# Fitting a minibinder to an XRE family antidote protein

A phenylalanine on a helix lies at the heart of this binding site, in a hydrophobic patch flanked by glutamates and an arginine. The target is a bacterial XRE family plasmid maintenance system antidote protein.

Target sequence: MPTKYEPIHPGEILSTEFLDPLGVSATELARAIHVPPNRVTRLINGQAAVTPDTALRLARALRTTPEFWLNLQMRFDLDMAADAGGVMDDIQPIVVM

Starting minibinder, 63 residues: MEEFYYRYFDEEFKVAIMRAPPEKADEAEEFLKRLGFEVLYRMKGPDGEIRLIADSGAARYLR

All structures and binding effects here are inferred by computation, not observed in experiments.

The binder lays four strands across the site. Its V15, I17 and I53 meet that phenylalanine, target F68. Binder R7, R19 and R51 pair with target E17, while binder D10 and E12 pair with target R75. Each round makes substitutions in the reference, the best design so far, and they carry forward only if they improve on it.

## Round 1: F13W

The model says F13W greatly weakens the interface. In a binder loop, F13 rests against target N71, M74, R75 and L78. Tryptophan keeps the backbone hydrogen bond to N71 but loses R75 and L78, suggesting that the larger ring fits this helix poorly.

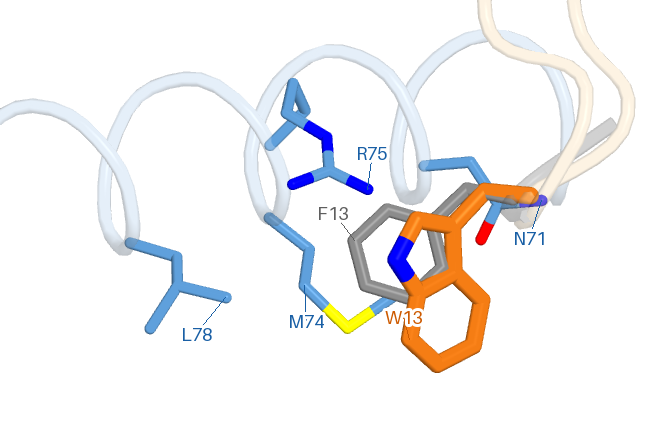
F13W, with the old side chain in gray, the new in orange, and target N71, M74, R75 and L78 in blue. Throughout, dashed lines are the polar contacts of just the one model drawn; some don't hold up in repeat predictions, and the text doesn't count them.

## Round 2: Y5E

If Y5E goes ahead, the reference is expected to remain the better binder. Neither residue at this first-strand position holds a target contact, so the contacts do not explain the loss.

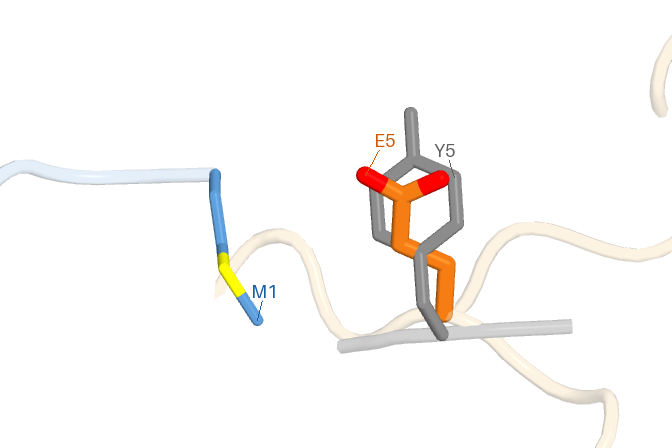
Y5E, shown with target M1.

## Round 3: D10M

The D10M change is predicted to hurt binding badly. Aspartate on the first strand forms a salt bridge with target R75, which uncharged methionine cannot do. That pairing may be an anchor, though the variant cannot be placed reliably on the target.

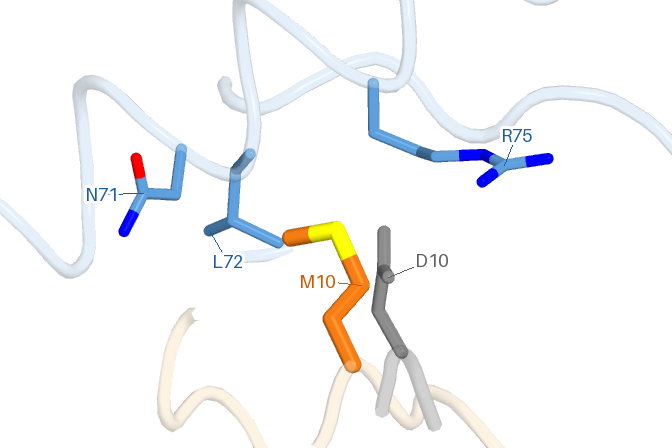
D10M near target N71, L72 and R75.

## Round 4: I53W

The model finds a much weaker interface with I53W. This fourth-strand position still touches target F18 and F68, but binder M43 loses target F18 and binder R51 stops lying against target E17. The bulky ring probably disturbs its neighbours.

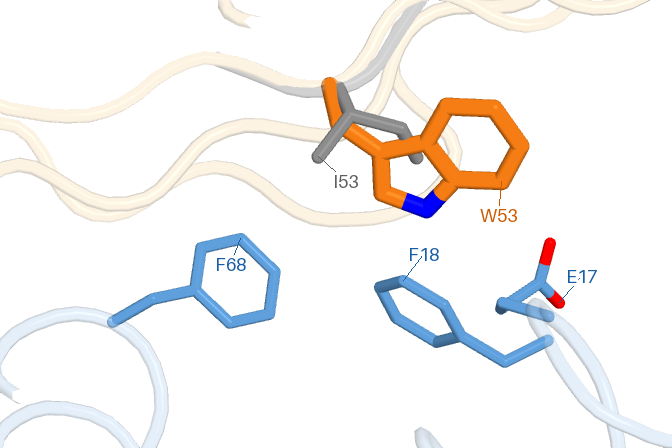
I53W beside target E17, F18 and F68.

## Round 5: E12W/R51K/A54L

Against E12W/R51K/A54L, the reference is predicted to be by far the better binder. Originally, loop residue E12 pairs with target R75, while on the fourth strand R51 pairs with target E17 and A54 grazes target F68. The variant has no dependable bound structure, and no single substitution can be blamed.

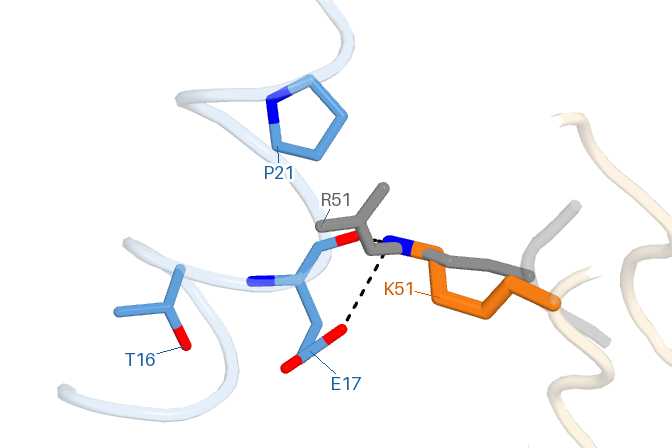
R51K with target T16, E17 and P21.

## Round 6: A58L

The A58L change is computed to be roughly neutral for binding and is not kept. The loop alanine only brushes target T65, and leucine finds no lasting contact, so its extra hydrophobic surface seems to go unused.

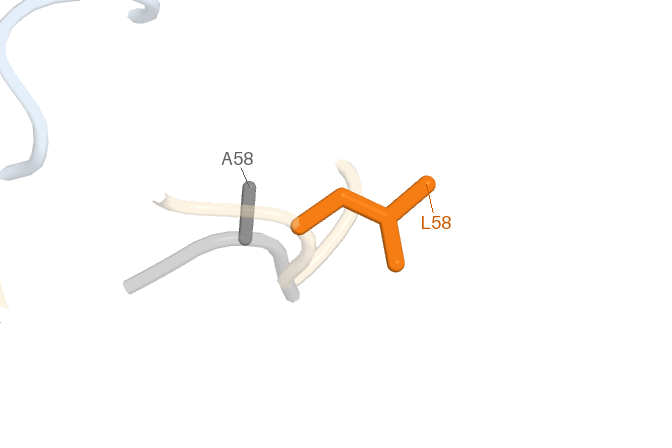
A58L, with no target residue near enough to draw.

## Round 7: I17M

The model says I17M sharply weakens the interface. On the second strand, isoleucine touches target E17 and F68, and methionine also reaches target I13. Other contacts shift: binder Y8 loses I13, binder Y41 trades packing against target R63 for F18, and binder D55 gains target F68. A longer, flexible chain may unsettle the surrounding fit even as it adds contacts.

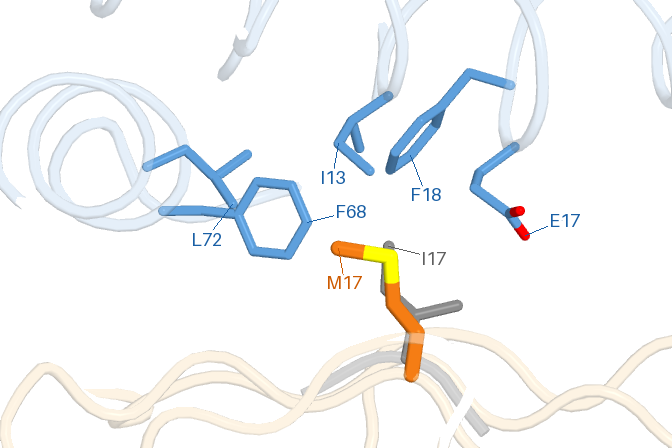
I17M among target I13, E17, F18, F68 and L72.

## Round 8: M43I

With M43I, the reference is predicted to be outperformed, and the variant takes its place. This third-strand position still touches target F18, P21 and L22, while binder R51 gains a hydrogen bond to the backbone of target T16. Branched, less flexible isoleucine may hold the same patch more steadily.

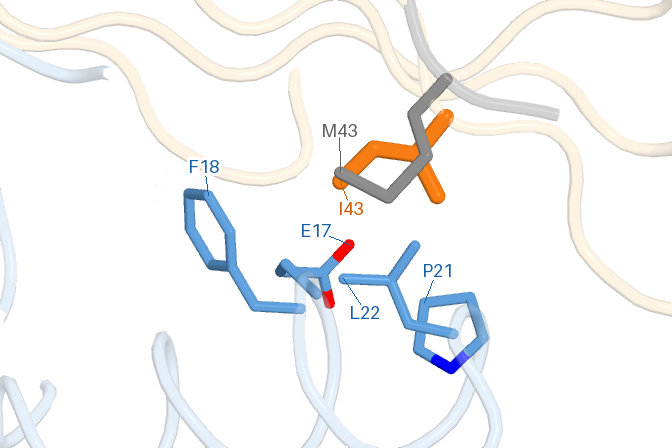
M43I facing target E17, F18, P21 and L22.

## Round 9: Y5E

The Y5E change, now made alongside I43, again hurts predicted binding. Position 5 still has no stable target contact, and binder D55 gains one with target F68. Neither explains the loss; perhaps tyrosine supports the binder's own sheet better.

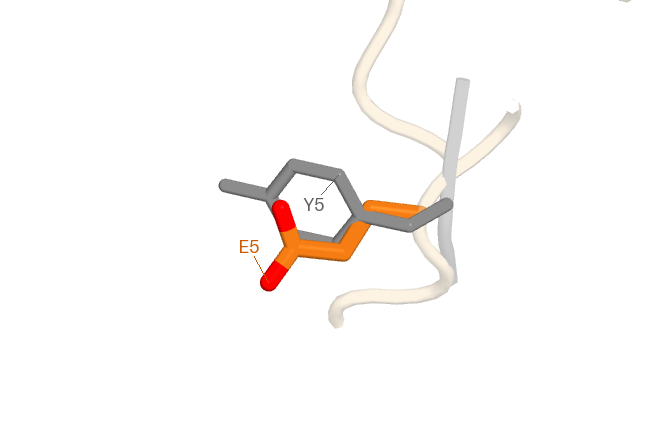
Y5E, with no target residue within drawing range.

## Round 10: Y41V/P46K/I50V

The model says Y41V/P46K/I50V strengthens the interface, so all three join I43 in the reference. On the third strand, V41 gives up tyrosine's hydrogen bond to the backbone of target L62 but still touches target R63. Neighbouring binder L40 gains target T65 and F68.

In the loop, K46 replaces proline's packing against target P21 with a hydrogen bond between backbones, plausibly because lysine has the amide hydrogen that proline lacks. Fourth-strand position 50 has no steady contact either way. The credit cannot be divided among the three.

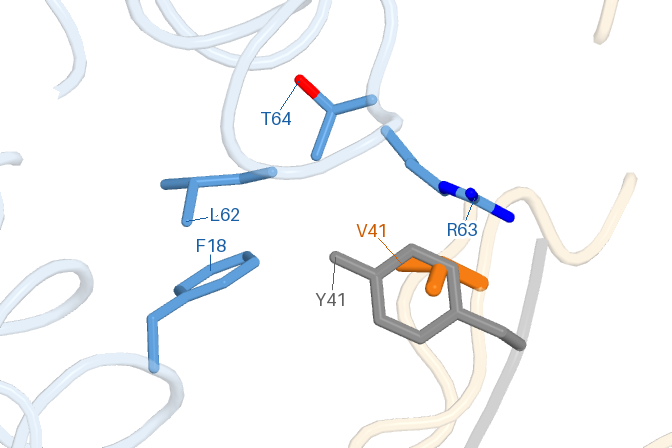
Y41V beside target F18, L62, R63 and T64.

## Round 11: E12P/V15R/R19K

If E12P/V15R/R19K goes ahead, the reference is expected to bind far better than the variant. Binder positions 12 and 19 lose their salt bridges to target R75 and E17, respectively. On the second strand, R15 bonds to the backbone of target E67 but leaves target L72, and binder F13 loses its hydrogen bond to target N71. Lost charge pairs and crowding could both contribute.

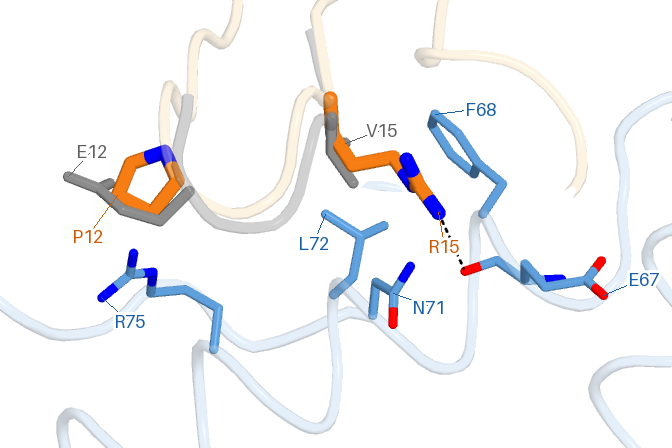
V15R and E12P with target E67, F68, N71, L72 and R75.

## Round 12: V15S/I17V/Y61R

The V15S/I17V/Y61R change is about neutral for predicted binding, and the reference stays. Serine only skims target F68 and L72, V17 keeps target E17 and F68 but loses I13, and loop residue 61 lets go of target P66. Binder Y8 regains target I13, which may partly compensate. Smaller second-strand residues appear tolerable in this combination.

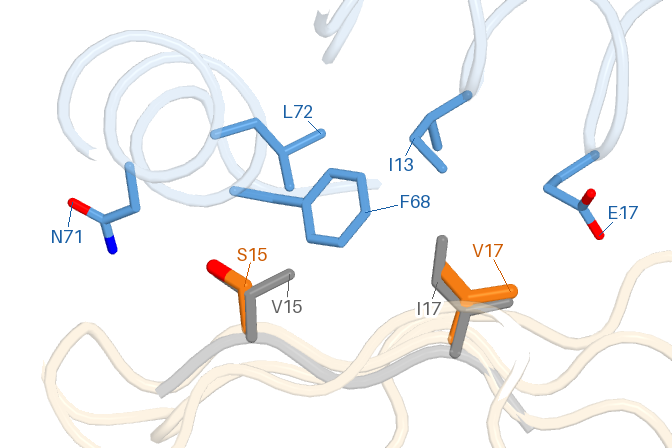
I17V and V15S opposite target I13, E17, F68, N71 and L72.

## Round 13: R7H/Y8F/R60D

In the model, R7H/Y8F/R60D weakens the interface severely. First-strand R7 forms salt bridges with target E12 and E17, whereas histidine only touches and hydrogen-bonds to E17. Binder F8 retains target I8 and L72, and loop residue 60 loses a marginal contact with target E67. The missing salt bridges are the likeliest cause, though they are not tested alone.

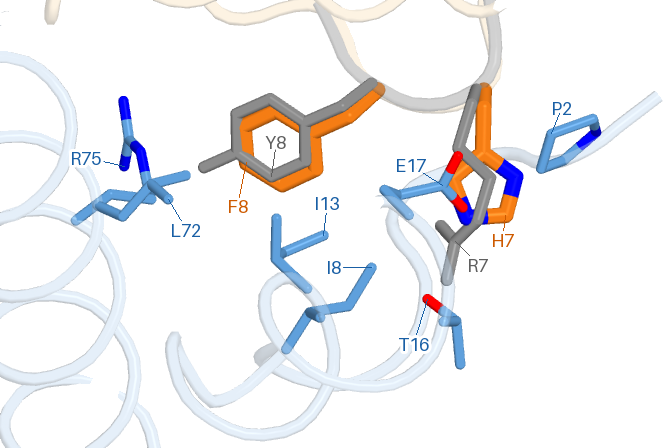
R7H and Y8F with target residues including I8, T16, E17 and L72.

## Round 14: Y8L/I43E/I53S

Set against Y8L/I43E/I53S, the reference is computed to be much the better binder. L8 loses target I8, E43 loses target F18 and P21, and S53 also loses F18. Shrinking these side chains or making them polar probably leaves the hydrophobic patch poorly covered.

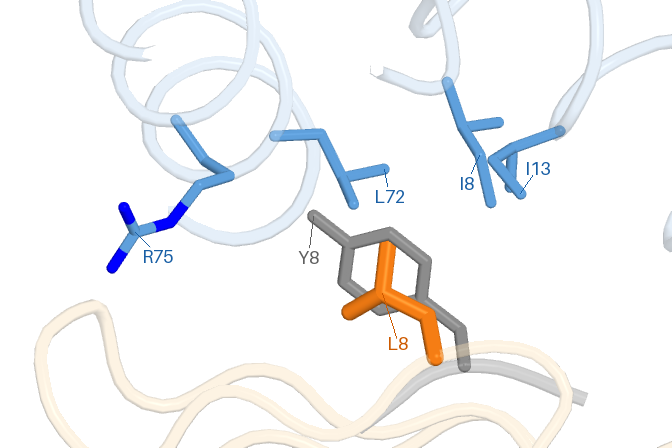
Y8L near target I8, I13, L72 and R75.

## Round 15: D55Q

The D55Q change leaves predicted binding about the same and is not adopted. Both fourth-strand residues hydrogen-bond to target T65, suggesting that a polar group suffices here without a negative charge.

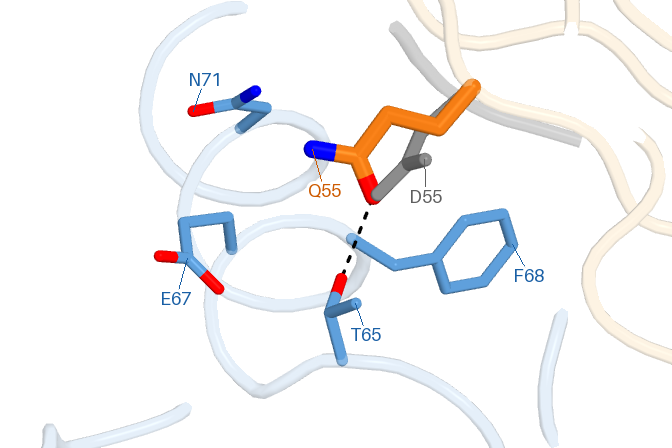
D55Q beside target T65, E67, F68 and N71.

## Round 16: R7Q/I43V/A59K

The model says R7Q/I43V/A59K weakens the interface. Glutamine still lies against target E17 but cannot form arginine's salt bridges. V43 keeps target F18, P21 and L22, while loop residue 59 loses target E67. As in round 13, the lost charge at position 7 is a plausible but unproven cause.

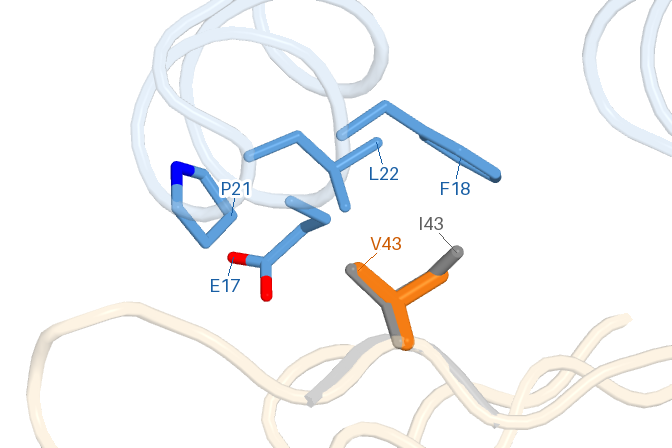
I43V facing target E17, F18, P21 and L22.

## What this target wants

The best design comes from round 10. It carries Y41V/M43I/P46K/I50V, has a confidently modelled interface, and is predicted to bind far better than the start.

Final sequence: MEEFYYRYFDEEFKVAIMRAPPEKADEAEEFLKRLGFEVLVRIKGKDGEVRLIADSGAARYLR

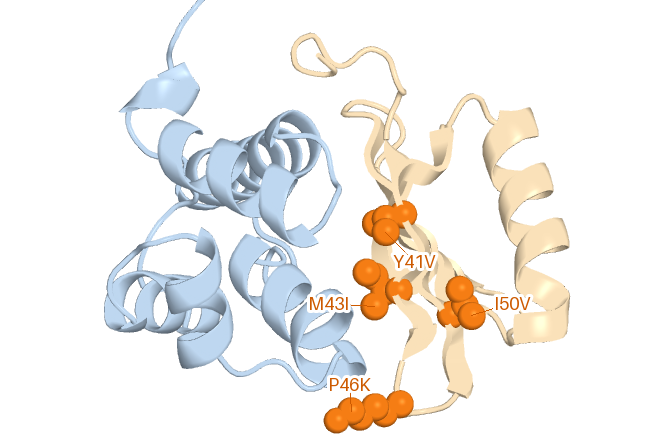
The final complex, with the target pale blue, the binder pale orange and the substituted side chains as orange spheres.

The predictions favor compact, branched hydrophobic residues over target F18, P21, L22 and F68, particularly isoleucine at binder positions 17, 43 and 53. Beside them, aromatic binder Y8 covers target I8 and L72, and binder F13 covers target M74, R75 and L78. Binder V41, K46 and V50 are favored as a set.

Around this core, they favor complementary charges: binder R7, R19 and R51 toward target E17, and binder D10 and E12 toward target R75. Of these, only D10 is tested alone. Binder position 55 accepts either aspartate or glutamine.

They argue against tryptophan at binder positions 13 and 53, methionine at 17, polar residues at 43 and 53 together, and removal of the salt bridges. Glutamate at position 5 is also disfavored, a reminder that a residue can matter without steadily touching the target.